# Side-chain swaps in a nanobody against ribosomal protein bL21

The target was bL21, a protein of the large ribosomal subunit, from Actinomycetota. Its site was a patch of β-strands with neighbouring loops and a bit of helix, where aliphatic side chains lay among polar and charged ones.

Target sequence: MSEQEESYPVYAIVRAGGRQEKVSVDDVLNIDKVSDETGATITWQPILVVDGDNVISDVDKLSGYTVSAEVLGETKGPKINILKYKNKTGYKKRQGHRQKHTQVRVTGIAAK

Starting binder, a 119-residue nanobody: QVQLVESGGGLVQPGGSLRLSCAASGSISDMLIVGWYRQAPGEQRESVASMLIFGMLRYADSVKGRFTISRDNAKNTVALQMNSLKPEDTAVYYCHAYDRLDGQPNHYWGQGTQVTVSS

Here is the predicted structure of the unmutated complex.
Amino acid sequence: MSEQEESYPVYAIVRAGGRQEKVSVDDVLNIDKVSDETGATITWQPILVVDGDNVISDVDKLSGYTVSAEVLGETKGPKINILKYKNKTGYKKRQGHRQKHTQVRVTGIAAK
Amino acid sequence: QVQLVESGGGLVQPGGSLRLSCAASGSISDMLIVGWYRQAPGEQRESVASMLIFGMLRYADSVKGRFTISRDNAKNTVALQMNSLKPEDTAVYYCHAYDRLDGQPNHYWGQGTQVTVSS
């Protein structure tokens, strides 16, 4: 039998890098690169918070919430080949390009 | 910017069923909340059923077990299946959508469709 007396997970929706992401505490996600160092805390203003059956969408109520995450490090996305068939003198072909991302772990969804 | 058009309302006997449909001119897959509200004469508009962007469903207590919200992202529609209808369900039903894609709260409403349950 369950050891928990209440276990309705809280989640939030944040806008990260132009995408809407569902996040809960302990989730690991990749976001567009930020300048913050490994171990730093970054924060978002959530655009929706879900706490069990309670959905918080009111902007005034949401202003009191913060989603926090710890920077885990930098990662790279899939390799993108920018291939050119020009054999012109004096320039190098690029073999690939990878979009840089910052990996974070969500540490909190809470009122300030 | 997003237009919502409801259909499927009408007159039905108690115990009957209706299916409401809402067609959207913009993508509903990006909406934080889509759903249905209703307003009876002299009453405040109330939430009936909603679906959050990642699939969580919510129903008013008065309709649980009788109404089912669904979404078809390919057809860009939201539907409300209403079973075991009661006279108390008589109202204008409105499709609703909510987004914050531009950073501002945006609410979109249809013009409404009348549902009448008459004994």

All structures here were predicted, and every effect on binding reflects how a model judged the interface, with nothing measured. Numbering runs sequentially along each chain, without an antibody scheme.

At the start, the binder's CDR1 set Leu32 against target Ile13 and Ile47. CDR2 covered target Ile13, Lys22, Leu48, Val50 and Val55, while CDR3 reached target Ile47, Ser57 and Val59. Each variant was built on and compared with the baseline, the best design up to that point.

## L52K + R100K

The L52K + R100K variant was predicted to bind far worse. Binder Leu52 in CDR2 had rested on target Leu48 and Val55, and Arg100 in CDR3 on target Ile47. The model could not place the variant reliably. Bringing a lysine charge into the greasy pocket at position 52 was a plausible cost.

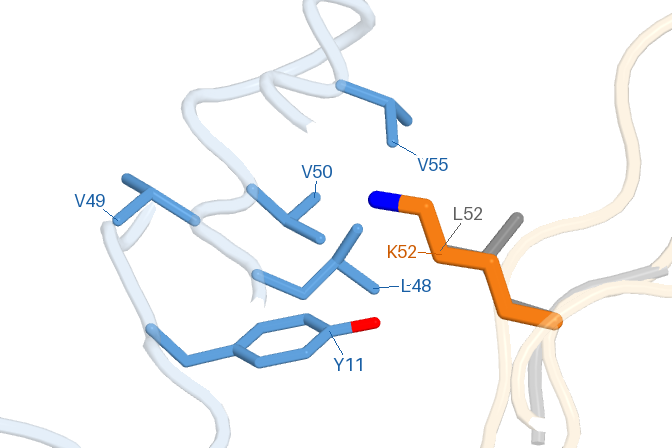
L52K overlaid on the baseline pose near target Leu48, Val50 and Val55, with the old side chain gray, the new one orange and target residues blue. Each close-up shows one of several predicted models, with close polar atoms joined by dashes; the description keeps to bonds found in a majority of the models.

## D30F + F54P

D30F + F54P was predicted to destabilize the complex severely. Binder Asp30 in CDR1 had made a backbone hydrogen bond to target Gln20, and Phe54 in CDR2 had lain against target Ile13 and Lys22. No dependable pose emerged, perhaps because proline both removed the ring and constrained the loop.

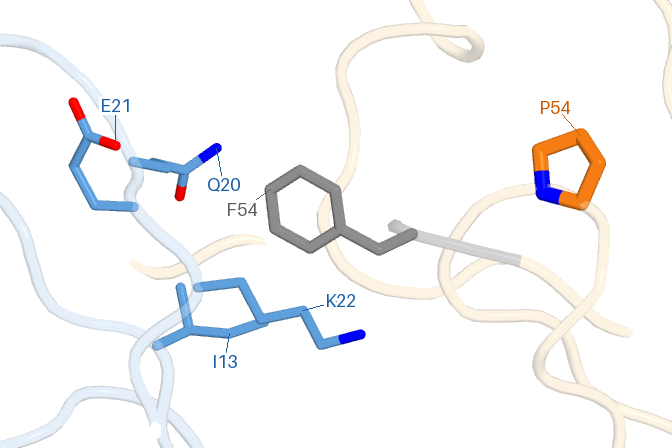
F54P overlaid on the baseline pose near target Ile13 and Lys22.

## L32P + L101D + P105Y

With L32P + L101D + P105Y, the nanobody was less likely to bind, by the model. Binder Leu32 had contacted target Ile13 and Ile47, Leu101 had grazed target Arg15 and Gln20, and Pro105 had met target Val59. The new placement was uncertain, but moving prolines into CDR1 and out of CDR3 could have disturbed both loops.

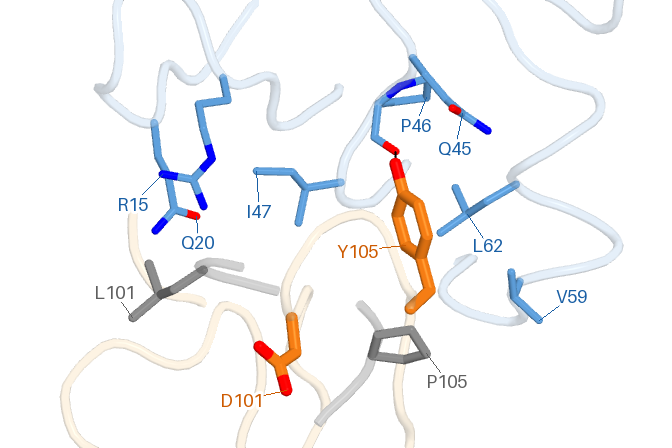
P105Y and L101D near target Arg15, Gln20 and Val59.

## F54M + R100V + L101S

The model rated F54M + R100V + L101S as highly damaging. These swaps replaced the binder's ring on target Ile13 and Lys22, shortened its side chain on target Ile47, and made a marginal leucine polar. Lost packing surface was a possible cause, though there was no credible pose to check.

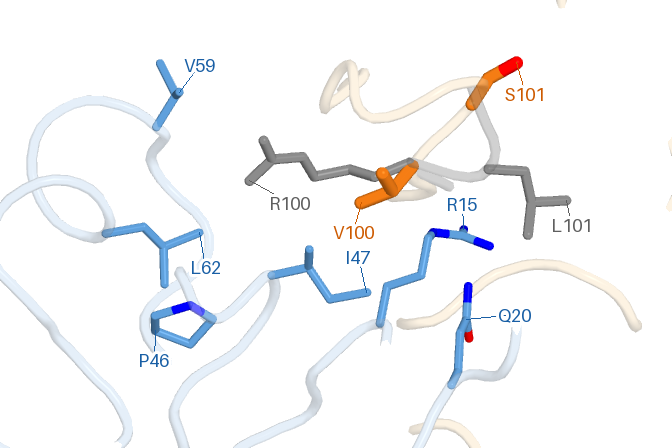
R100V and L101S near target Arg15, Gln20 and Ile47.

## I33P + L52F

Predicted binding fell sharply with I33P + L52F, and the docking became unreliable. Binder Ile33 in CDR1 had only brushed target Leu48 and Ser57, but proline there may have distorted the backbone. Phenylalanine may also have fitted poorly where binder Leu52 had met target Leu48 and Val55.

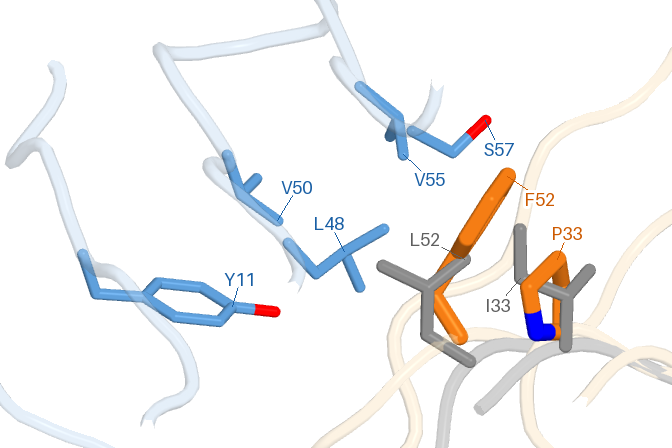
L52F and I33P overlaid on the baseline pose near target Leu48, Val55 and Ser57.

## L52V + F54R

L52V + F54R left the nanobody much less likely to bind, by the model, with no settled orientation. Valine had less reach toward target Leu48 and Val55, and arginine put a positive charge where the binder's ring had touched target Lys22. Either could have hurt.

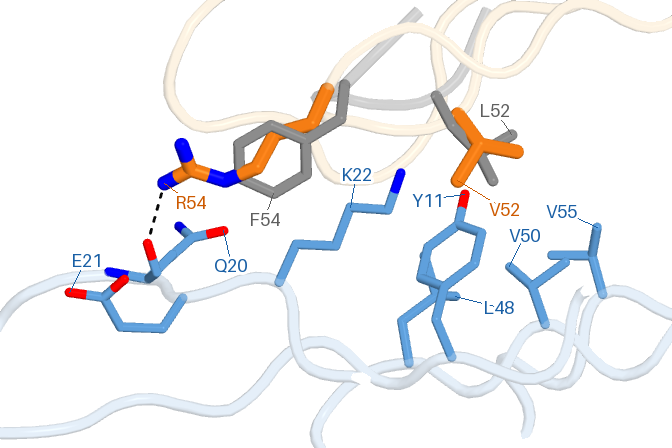
F54R and L52V near target Lys22, Leu48 and Val55.

## F54Y + R100L

A large loss of binding was predicted for F54Y + R100L. Tyrosine added only a hydroxyl to the ring on target Ile13 and Lys22, and leucine seemed a reasonable partner for target Ile47. No trustworthy pose was found, and the old contacts did not explain why.

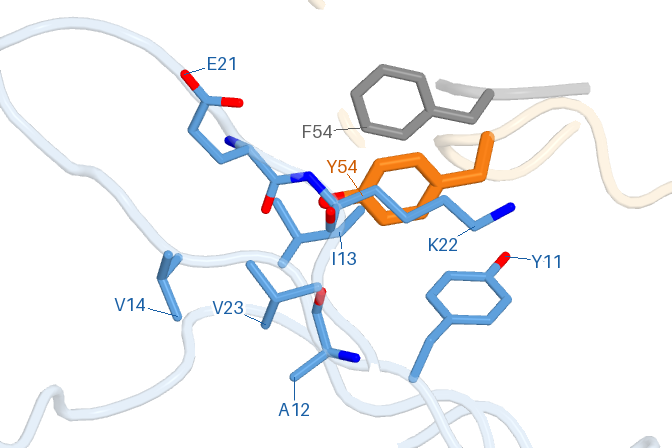
F54Y overlaid on the baseline pose near target Tyr11, Ile13 and Lys22.

## M56R + R100Y

M56R + R100Y was predicted to stabilize the complex greatly and became the baseline. Binder Met56 in CDR2 had lain on target Val50 and Val55, whereas Arg56 hydrogen-bonded to the backbone of target Gly52, in a loop that also carried the acidic Asp53. Binder Tyr100 kept the contact with target Ile47, reached target Leu62 and made a backbone hydrogen bond to target Arg15.

Elsewhere, binder Ile33 and Tyr98 settled onto target Leu48, and Tyr98 bonded to the target's Ile47 backbone. Binder Asp30 lost its hydrogen bond and Leu52 its original packing. A cation beside an acidic loop and a ring on an aliphatic patch both made chemical sense, but their contributions could not be separated.

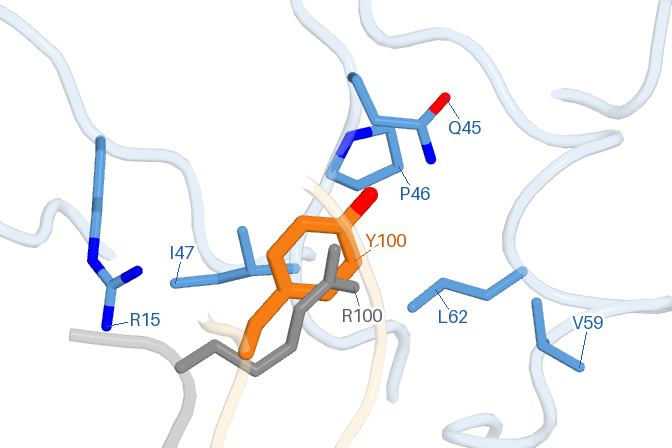
R100Y near target Arg15, Ile47 and Leu62.

## Y98F + P105L

The CDR3 pair Y98F + P105L was predicted to bind much worse. Binder Phe98 still touched target Leu48 and Ser57 but lost the bond to the target's Ile47 backbone, presumably for want of a hydroxyl. Leu105 added target Ile47 to the proline's Val59 contact. Binder Tyr100 meanwhile left target Leu62 and traded its Arg15 bond for packing. The extra hydrophobic contact apparently did not compensate.

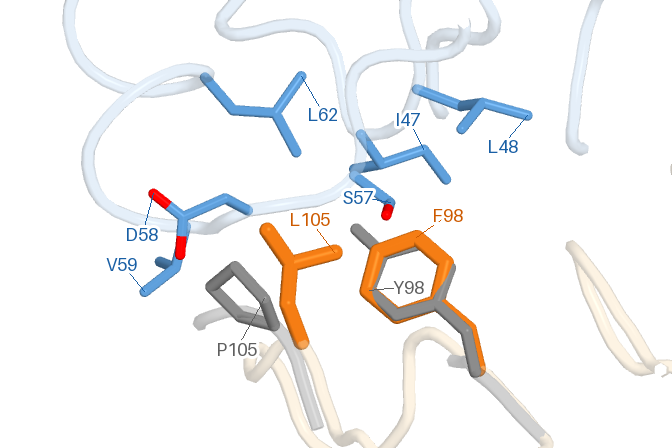
Y98F and P105L near target Ile47, Leu48, Ser57 and Val59.

## L32I + F54S + D99N

L32I + F54S + D99N was predicted to be very damaging, and its pose was unresolved. It reshaped the binder's leucine on target Ile47, removed the ring from target Ile13 and Lys22, and neutralized Asp99 in CDR3, which had formed a salt bridge with target Arg15. Serine probably offered too little surface to replace phenylalanine.

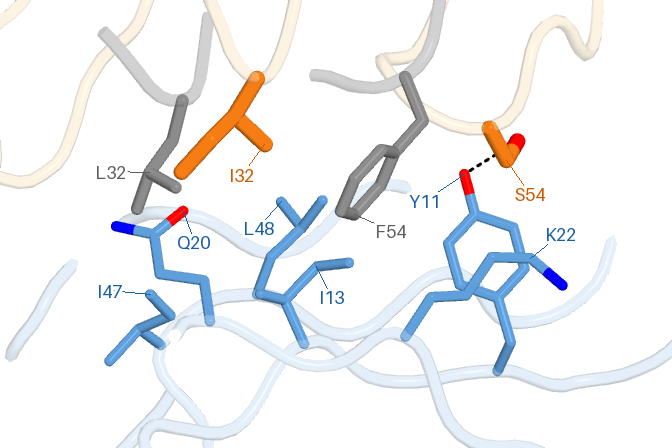
L32I and F54S near target Ile13, Lys22 and Ile47.

## I33F + R58F

By the model, I33F + R58F made binding far less likely. Binder Phe33 extended from target Leu48 to Val55 and Ser57. In CDR2, Phe58 touched target Val50, Asp53 and Val55 but lacked the arginine's bond to the Asp53 backbone. Binder Ile53 came off target Ile13, suggesting that the added bulk shifted the loop.

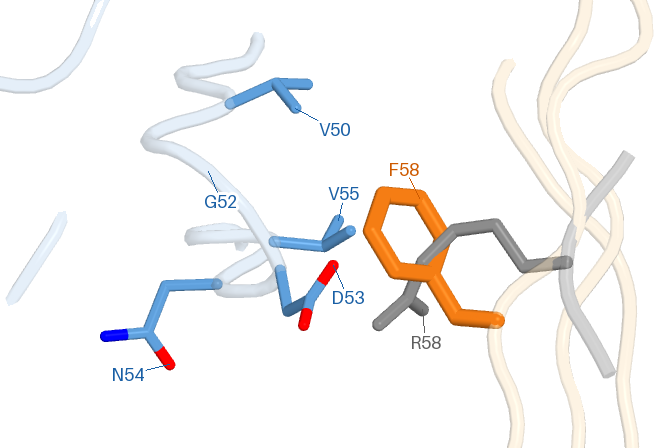
R58F near target Val50, Asp53 and Val55.

## L57I + R58I + D99V

L57I + R58I + D99V was predicted to bind better and was carried forward as the baseline. Binder position 57 had no lasting target contact before or after. Ile58 leaned on target Asp53, giving up the arginine's hydrogen bond and its contact with target Val55. Val99 lost the salt bridge to target Arg15.

Binder Leu32 regained target Ile13, and Leu52 regained target Val55. Binder Tyr100 now packed against target Arg15 in place of bonding to it and left target Leu62, while Pro105 left target Val59. Better seating of the hydrophobic core may have outweighed these losses, though no single swap could be credited.

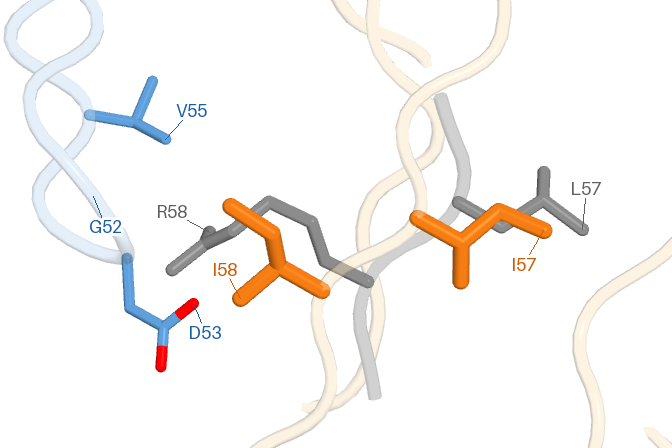
R58I and L57I near target Gly52, Asp53 and Val55.

## F54V + Y98F

Strong destabilization was predicted for F54V + Y98F, with no convincing pose. Valine shrank the binder's cover over target Ile13 and Lys22, and phenylalanine lacked the hydroxyl that had probably bonded to the target's Ile47 backbone. Both positions had featured in earlier losses, always with other swaps.

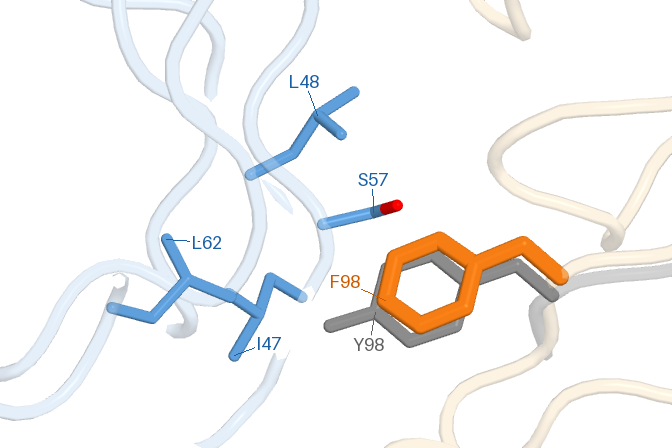
Y98F near target Ile47, Leu48 and Ser57.

## I33L + R56Y

I33L + R56Y was predicted to bind far worse. Binder Leu33 left target Leu48 and only skimmed Val55. Tyr56 lay on target Val50, forfeiting the arginine's bond to target Gly52 and its salt bridge with target Asp53. That acid now sat near binder Asp61, a likely repulsion. Binder Leu52 slid from target Val55 to Leu48, and Ile53 lost target Ile13 and Gln20.

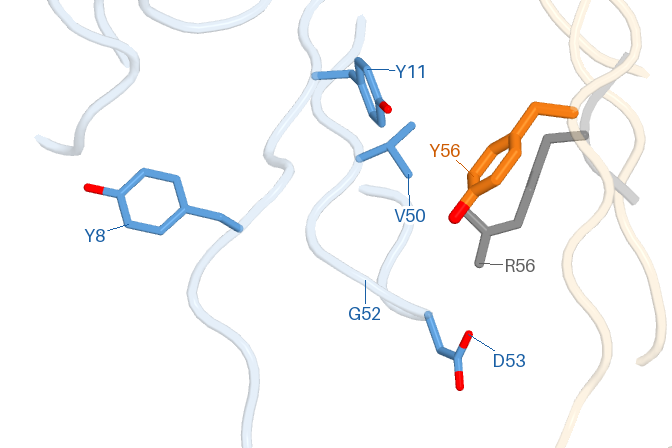
R56Y near target Val50, Gly52 and Asp53.

## L32I + I33Y + Y100N

The model judged L32I + I33Y + Y100N severely damaging and could not dock it with confidence. Binder Leu32 had spanned target Ile13, Gln20 and Ile47, Ile33 had met target Leu48, and Tyr100 had covered target Arg15 and Ile47. Altered CDR1 shape and a small amide in place of the ring could each have spoiled this packing.

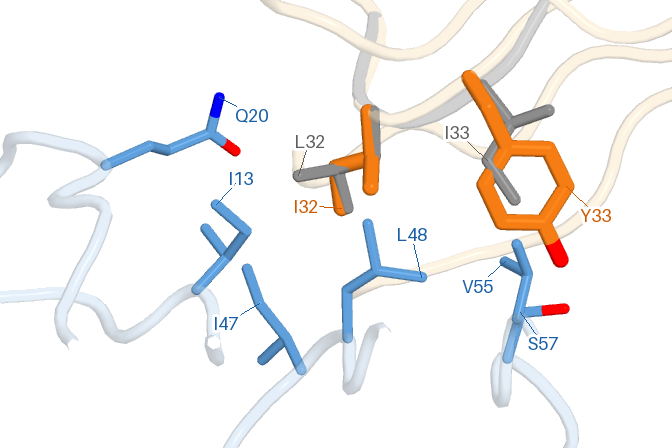
L32I and I33Y overlaid on the baseline pose near target Ile13, Ile47 and Leu48.

## L52Y + I58E

With L52Y + I58E, predicted binding dropped steeply. Binder Tyr52 kept target Val55 but lost Val50. Glu58 made only glancing contacts around target Asp53, an unpromising neighbour for another acid. Binder Ile53 again parted from target Ile13 and Gln20.

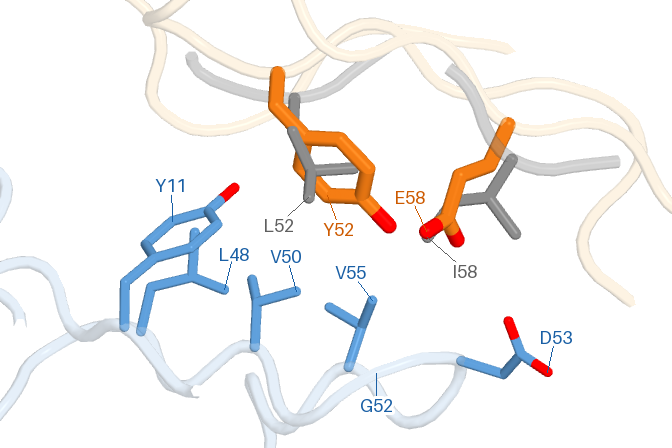
L52Y and I58E near target Val50, Asp53 and Val55.

## L52M + I58H

L52M + I58H was also predicted to destabilize the complex heavily. Binder Met52 preserved the contacts with target Val50 and Val55, but His58 lost the isoleucine's hold on target Asp53. Binder Arg56 lost its salt bridge and Ile53 its packing, so small changes seemed to unsettle much of CDR2.

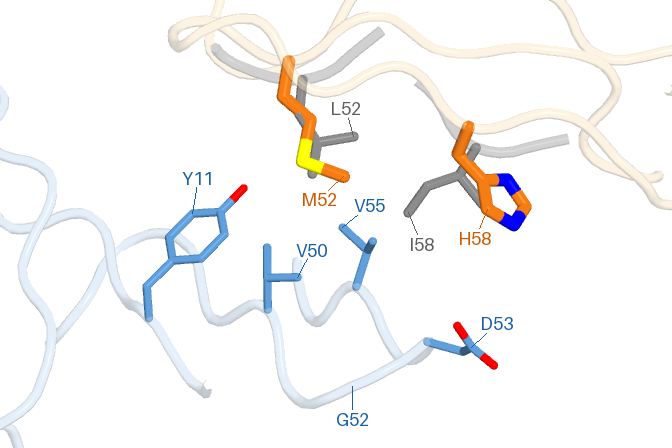
L52M and I58H near target Val50, Asp53 and Val55.

## R56N + Y100R

R56N + Y100R was much less likely to bind, by the model, and had no reliable pose. Asparagine lacked the charge that had paired with target Asp53, and probably the reach to target Gly52. Restoring binder Arg100 replaced the ring beside target Arg15 with a like charge.

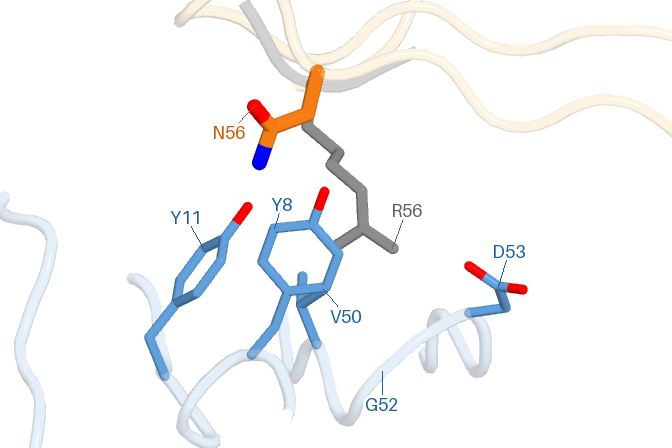
R56N overlaid on the baseline pose near target Gly52 and Asp53.

## What this target wants from a binder

The best design carried M56R + L57I + R58I + D99V + R100Y. It was predicted to bind far better than the start, with a moderately confident interface.

Final sequence: QVQLVESGGGLVQPGGSLRLSCAASGSISDMLIVGWYRQAPGEQRESVASMLIFGRIIYADSVKGRFTISRDNAKNTVALQMNSLKPEDTAVYYCHAYVYLDGQPNHYWGQGTQVTVSS

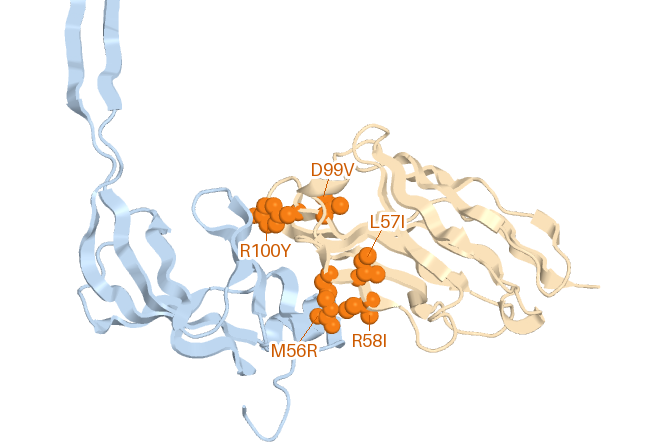
The final complex, with the target pale blue, the binder pale orange and side chains differing from the start as orange spheres.

The predictions favored a close-fitting hydrophobic core. Binder Leu32, Ile53 and Phe54 gathered around target Ile13, Ile33 covered target Leu48, and Leu52 met target Val50 and Val55. At the acidic target loop, they favored a long cation at binder position 56, beside a compact nonpolar residue at 58.

In CDR3, they favored tyrosine at 98 to hydrogen-bond with the target's Ile47 backbone, and tyrosine at 100 to cover target Arg15 and Ile47. Binder Pro105 also touched target Ile47, and His107 bonded to the target's Ser57 backbone. The salt bridge from binder Asp99 appeared dispensable.

Every variant that replaced binder Leu32, Ile33, Leu52, Phe54, Tyr98 or, once installed, Arg56 or Tyr100 was predicted to bind worse, although swaps always came in groups and individual blame remained uncertain. The predictions argued against prolines in CDR1, charges in the core, an acid beside target Asp53, and added bulk that pulled binder Ile53 away from target Ile13.